The target is adenylate kinase from Actinomycetota, an enzyme that transfers phosphate between adenine nucleotides.

Target sequence, possibly one domain of the protein: MRGHRLLVTGPSGAGSTTLGRSLATLWAVPHADVDDYLWLPTAPPYTHKRPVEERLALMHALFVPRAAWVLSGSLRGWGDGVIAQADGVVFLTIDADTRMDRLKRREYVRYGESIENGGAHEAAHHDFMHWARGYEDTEVPGRRSKDERWLARLTCPVLRLDSTRPLDLLVKAVTDWCGEEVTAGGRRP

The starting design is a 66-residue minibinder: MAYDYDLDDPEQRRRLEAAYRILMRSYFGGREPSYEEVEAYIERHLAPEFLDMFLAYNEMRRRERR

The target's site includes a helical stretch carrying E54, L58, A61 and L62, with Y37 and the loop residues P30, P41, R50 and R66 around it. Every structure and binding outcome here comes from computational prediction, not from measurement. Each mutant is made from, and compared with, the template, meaning the best design so far. Mutations always refer to the binder.

## Mutant 1

Is predicted binding better after I22L+S26M, or not? It is worse, and the starting design remains the template.

In the template, I22 on the binder's first helix rests against target E54 and L58, while S26 hydrogen-bonds to target R50. Leucine changes the shape of the first contact, and methionine removes the hydroxyl from the second. Either could matter, but the mutant has no reliable pose to inspect.

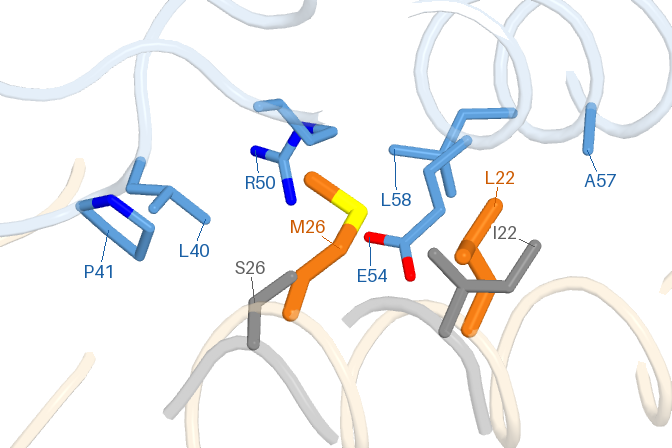
I22L+S26M is overlaid on the template's pose near target R50, E54 and L58, with old side chains gray, new ones orange and target residues blue. Dashes in these pictures mark polar contacts in a single prediction; the text follows the consensus of the predictions, so the two can differ.

## Mutant 2

Does I22T+F50I help, hurt or leave predicted binding alone? It hurts badly, so neither mutation is kept.

F50, on the binder's third helix, lies against target D36, Y37 and L62. Isoleucine removes its aromatic ring, while threonine makes position 22 smaller and more polar. No dependable complex emerges, plausibly because two hydrophobic contacts weaken together.

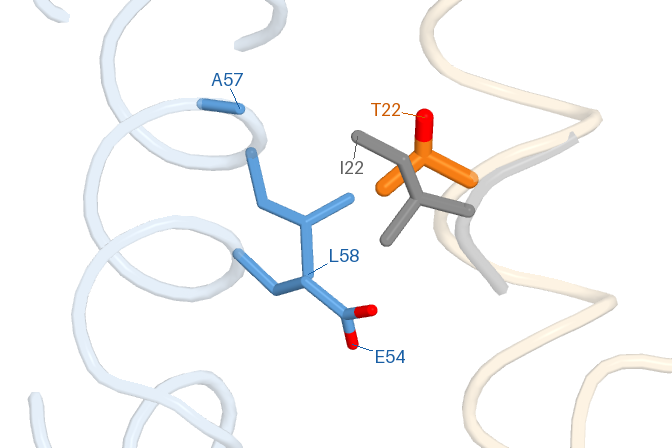
I22T is overlaid on the template's pose beside target E54, A57 and L58.

## Mutant 3

Could R15L+H45D boost the binder's predicted affinity? No, it stays about level, and the template is unchanged.

On the first helix, R15 touches target A61, whereas L15 meets target E54 and L58. On the second, H45 has no lasting contact, whereas D45 forms a backbone hydrogen bond with target R66. The binder sits differently, so these contacts reflect another arrangement, with no net gain.

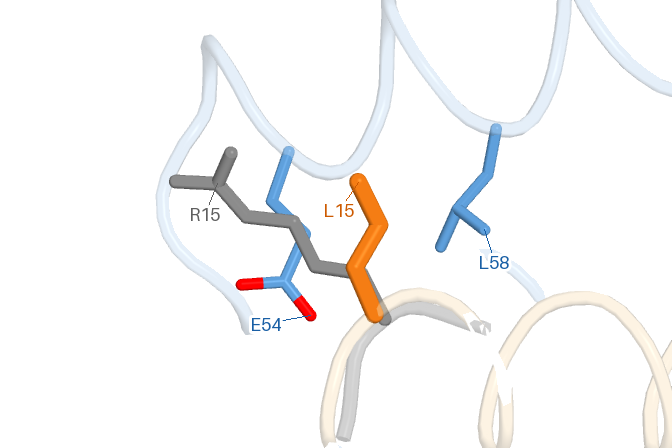
R15L is shown near target E54 and L58, with the old binder overlaid on the new pose.

## Mutant 4

Is the target predicted to be bound less tightly after R15Y+R25Q? Yes, less tightly, and the mutant is dropped.

R25, on the binder's first helix, forms a salt bridge with target E54 that neutral glutamine cannot reproduce. Tyrosine also puts a rigid ring where R15 meets target A61. The lost charge pair is a reasonable suspect, though the pose is uncertain and the two effects cannot be separated.

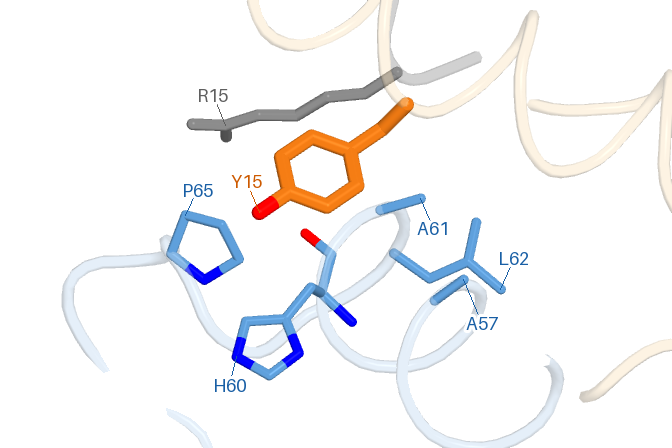
R15Y is overlaid on the template's pose near target H60, A61 and P65.

## Mutant 5

Is A2R+E49M expected to bind the target worse? No, better, and it becomes the template.

E49, on the third helix, hydrogen-bonds to target Y37 and touches L62. M49 gives up that bond but nestles against target P30, A32, L62 and F63, a nonpolar patch that seems better suited to methionine than to a carboxylate. In the binder's opening loop, A2 grazes target R66, and R2 has no stable contact. The contacts point to position 49, without isolating it.

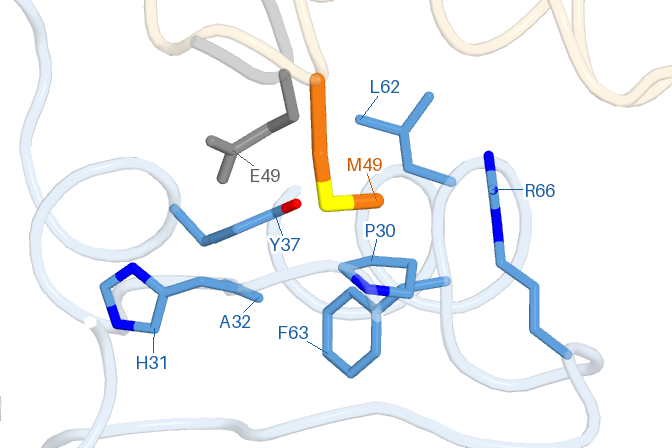
E49M is shown among target P30, A32, Y37, L62 and F63.

## Mutant 6

Is I22G+Y41T predicted to bind less well than the template? Yes, far less well, and it is discarded.

Glycine removes the side chain that meets target E54 and L58, and it tends to destabilize helices. Y41, on the second helix, only brushes target P41, so threonine has less contact to lose there. Position 22 is the likelier cause, although no trustworthy pose confirms it.

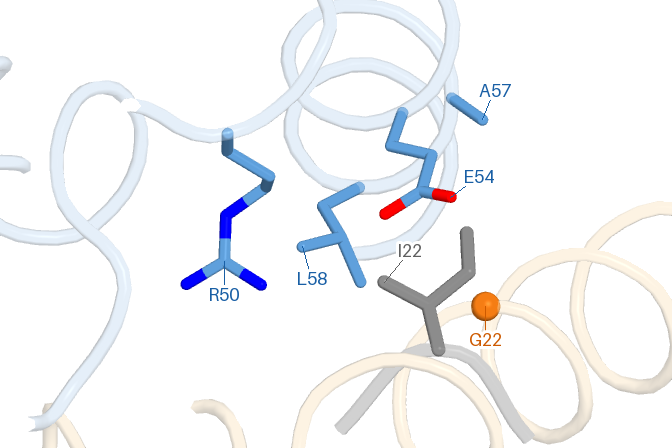
I22G is shown near target R50, E54, A57 and L58.

## Mutant 7

Does modelled binding improve with R44Q+M49E, or not? It gets worse, so the template keeps R44 and M49.

Position 44, on the second helix, has no persistent target contact as either residue. Restoring E49 loses methionine's contacts with target P30, A32, L62 and F63, and the binder shifts. Because R2 is still present, this strengthens the case for M49, though R44Q may contribute indirectly.

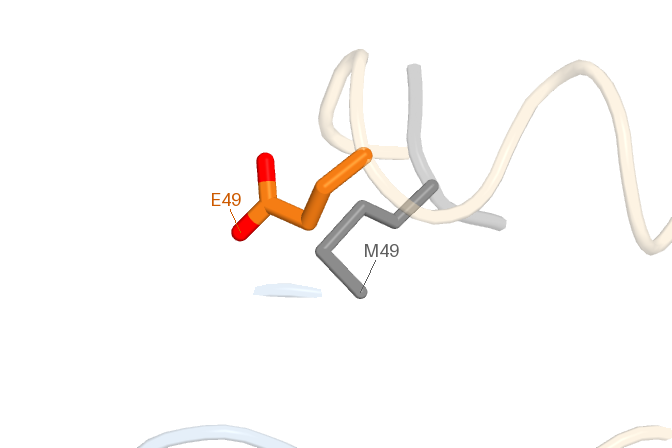
M49E is shown with the old binder overlaid on the new pose, with no target residue close enough to draw.

## Mutant 8

Is Y5F+I22T+F50N helpful, harmful or neutral in the prediction? It is very harmful, and the template stands.

Y5, in the opening loop, lightly touches target A61, L62 and R66, and phenylalanine removes only its hydroxyl. The other mutations put smaller, polar groups where I22 meets target L58 and F50 meets target Y37 and L62. These probably account for the lack of a credible pose, so little is learned about F5.

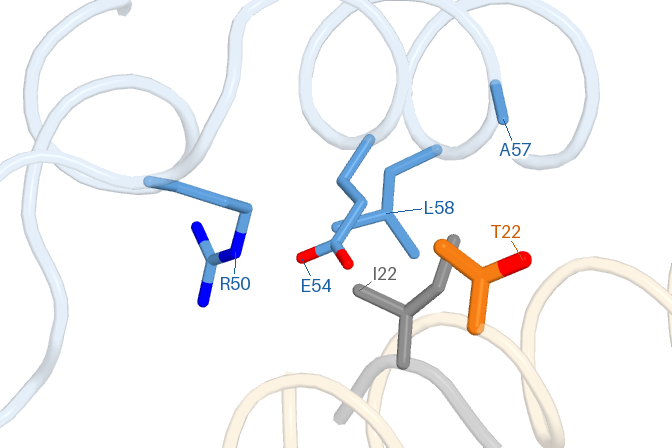
I22T is shown beside target E54, A57 and L58.

## Mutant 9

Could D4E+I22E+A47D strengthen binding? No, it is predicted to weaken it greatly, and none is retained.

D4E lengthens a loop residue that forms a salt bridge with target R66. I22E brings negative charge toward target E54 and nonpolar L58, and A47D adds another where the binder's loop grazes target D36. Repulsion and the cost of burying charge are plausible explanations, but the binder cannot be placed with confidence.

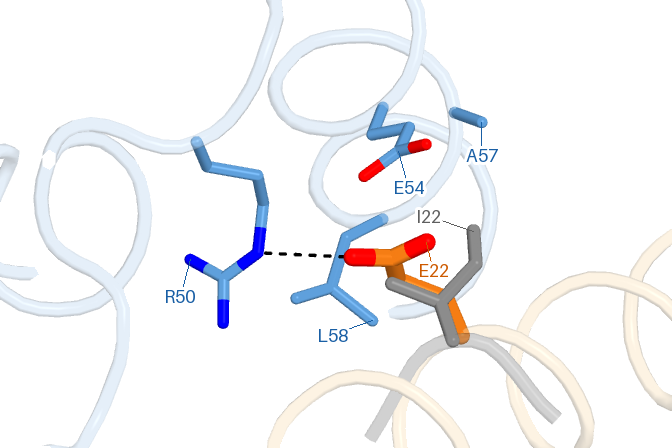
I22E is shown near target R50, E54 and L58.

## Mutant 10

Will the modelled grip on the target loosen after I22K+L23D? Yes, greatly, and the template is kept.

I22 and L23 are neighbors on the first helix, and both contact target L58. Lysine might in principle pair with target E54, yet no convincing pose results. Charging both positions probably spoils the hydrophobic cover over that leucine.

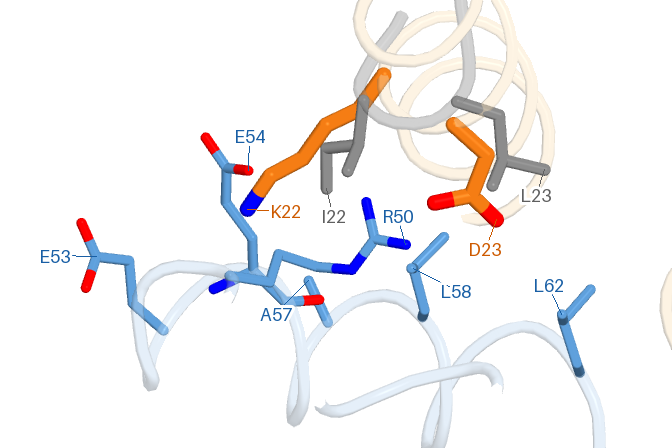
I22K+L23D is overlaid on the template's pose near target E54, L58 and L62.

## Mutant 11

Is D4N+R15E going to bind worse in the prediction? No, about equally, and it is not carried forward.

N4 loses the packing and salt bridge that D4 makes with target R66. E15 reverses a charge and only skims target H60 and A61, where R15 rests on A61. Neither original charge appears essential, perhaps because water competes for such interactions at the rim of an interface.

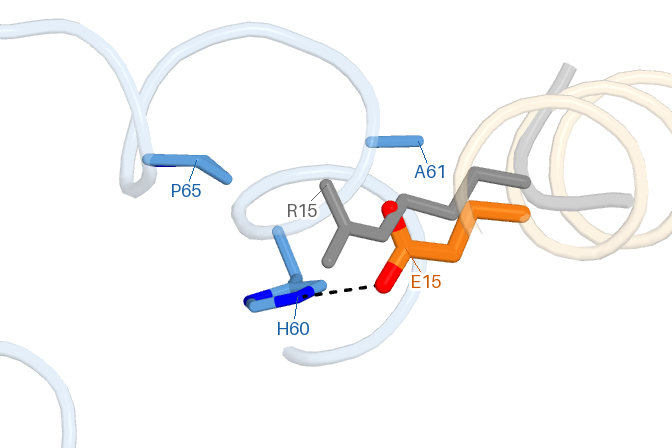
R15E is shown near target H60, A61 and P65.

## Mutant 12

Is Y3F+M53A expected to bind less well than the template? No, it binds better and becomes the new template, retaining R2 and M49.

Y3, in the opening loop, has a faint contact with target R66, and F3 has no consistent partner. On the third helix, M53 leans on target L62, which A53 only just reaches. The contacts do not explain the gain.

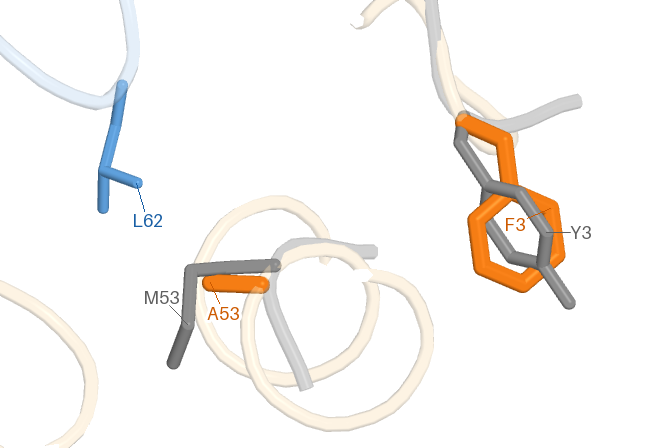
Y3F+M53A is shown with target L62.

## Mutant 13

Is computed binding better after M1L+S26N, or not? It is essentially unchanged, so the template stays.

Neither M1 nor L1 holds a contact with the target. N26 preserves serine's hydrogen bond to target R50 and lies against L40 instead of P41. Elsewhere, binder R15 gains contact with target P65, and binder A19 with target L62. Asparagine seems an acceptable substitute, probably because its amide can still accept a hydrogen bond.

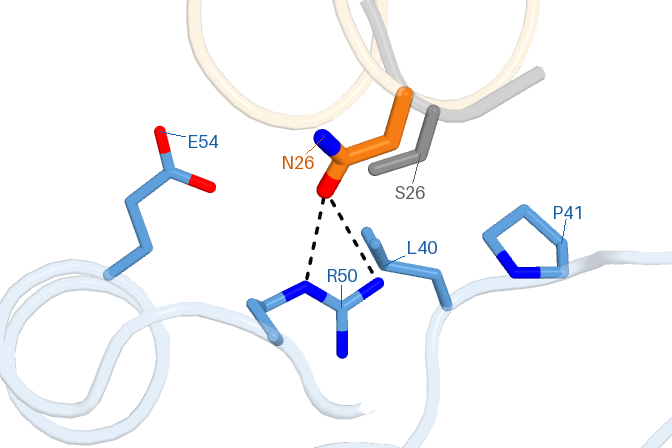
S26N is shown among target L40, P41, R50 and E54.

## Mutant 14

Does S26L+F50W help, hurt or make no difference to predicted binding? It hurts severely and is set aside.

Leucine cannot make S26's hydrogen bond to target R50. Tryptophan remains aromatic but may be too bulky for F50's place against target D36, Y37 and L62. With no reliable pose, either explanation remains possible.

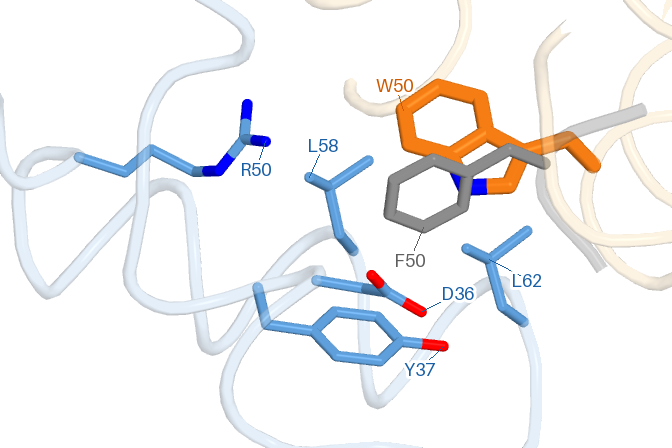
F50W is shown near target D36, Y37, L58 and L62.

## Mutant 15

Could Y27W+F50Y+A53N raise affinity? No, predicted affinity falls sharply, and the template is unchanged.

Y27W enlarges a first-helix ring that touches target P41. F50Y and A53N both introduce polar groups near target L62, where they may lack hydrogen-bond partners. The placement is uncertain, and the three effects cannot be disentangled.

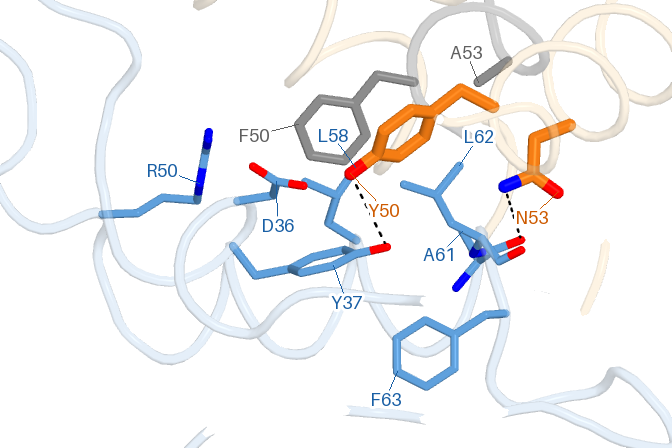
F50Y+A53N is shown near target D36, Y37, L62 and F63.

## Mutant 16

Is the target expected to be held less tightly after M1I+Y5I+A19V? Yes, much less tightly, and all three are dropped.

I1 gains contact with target V29 and P30, while I5 loses tyrosine's light contacts with target A61, L62 and R66. On the first helix, V19 presses on target L58 and A61, which A19 only grazes. Binder F3 reaches target L62, but binder R15 leaves target A61. These exchanges do not readily explain so large a loss, though valine may crowd the interface or suit the helix poorly.

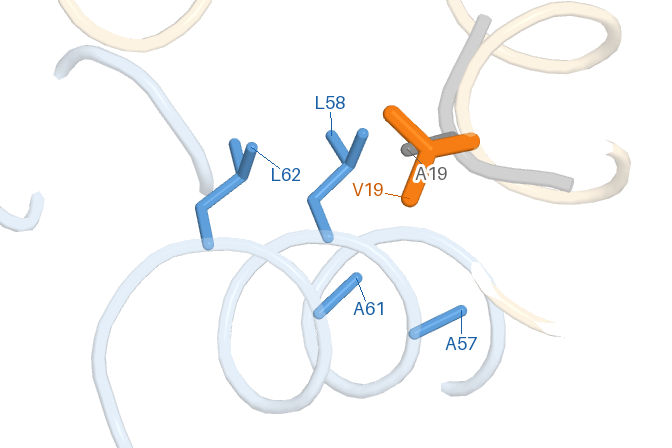
A19V is shown near target A57, L58, A61 and L62.

## Mutant 17

Is Y5F+L23Y+S26N predicted to bind worse? No, far better, and it becomes the template.

F5 settles against target L62, which Y5 only brushes. Y23 spans target L58 and L62, where L23 reaches only L58. N26 trades target P41 for L40, keeps the hydrogen bond to R50 and adds one to E54. Binder M1 and F3 gain target A28, and D4 forms a backbone hydrogen bond with target R66. Meanwhile, binder M49 leaves target A32 and F63, and F50 leaves D36.

Since S26N gives no gain alongside M1L, fuller aromatic cover of the target's leucines is an appealing explanation, but the three mutations may work together.

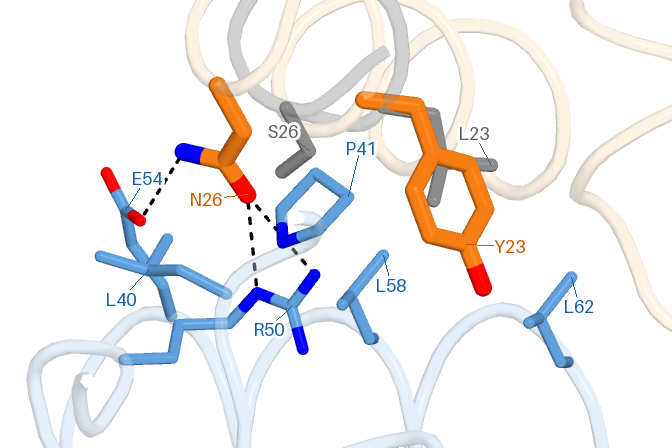
S26N and L23Y are shown near target L40, R50, E54, L58 and L62.

## What the predictions favor

The best design overall is mutant 17, carrying A2R+Y3F+Y5F+L23Y+S26N+E49M+M53A. It has a confidently modelled interface and is predicted to bind far better than the starting design.

Final sequence: MRFDFDLDDPEQRRRLEAAYRIYMRNYFGGREPSYEEVEAYIERHLAPMFLDAFLAYNEMRRRERR

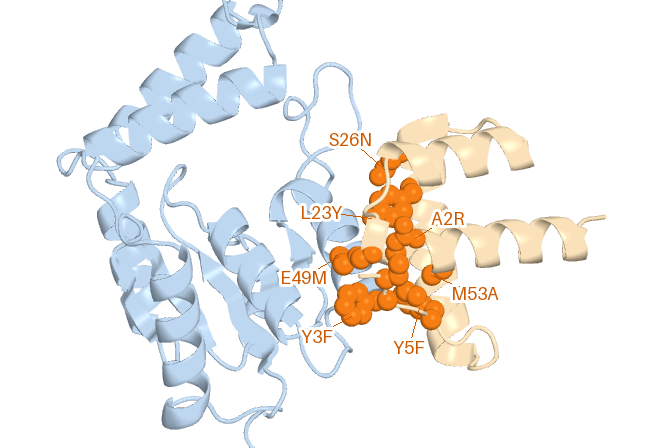
The whole final complex is shown with the target pale blue, the binder pale orange and side chains that differ from the start as orange spheres.

The predictions favor hydrophobic cover over target L58 and L62. Binder I22 and Y23 cover L58, while F5, A19, Y23, F50 and F54 surround L62. Isoleucine at 22 and phenylalanine at 50 look most worth preserving, since every mutant that replaces either fares worse, though always with other mutations present.

Around this core, the predictions favor methionine over glutamate at binder position 49, beside target P30 and H31, with F3 also covering target A28, V29 and P30. The polar edge suits a positive R25 opposite target E54 and a small hydrogen-bonding residue at 26, with asparagine reaching both target R50 and E54. Binder positions 4 and 15 appear more tolerant.

The changes to avoid, judging from these combined mutants, are charge at binder positions 22 and 23, glycine or threonine at 22, a reshaped or more polar side chain at 50, and a nonpolar one at 26. Added contact alone is no guarantee of better predicted binding, and small alanines at 19 and 53 are compatible with the best modelled fit.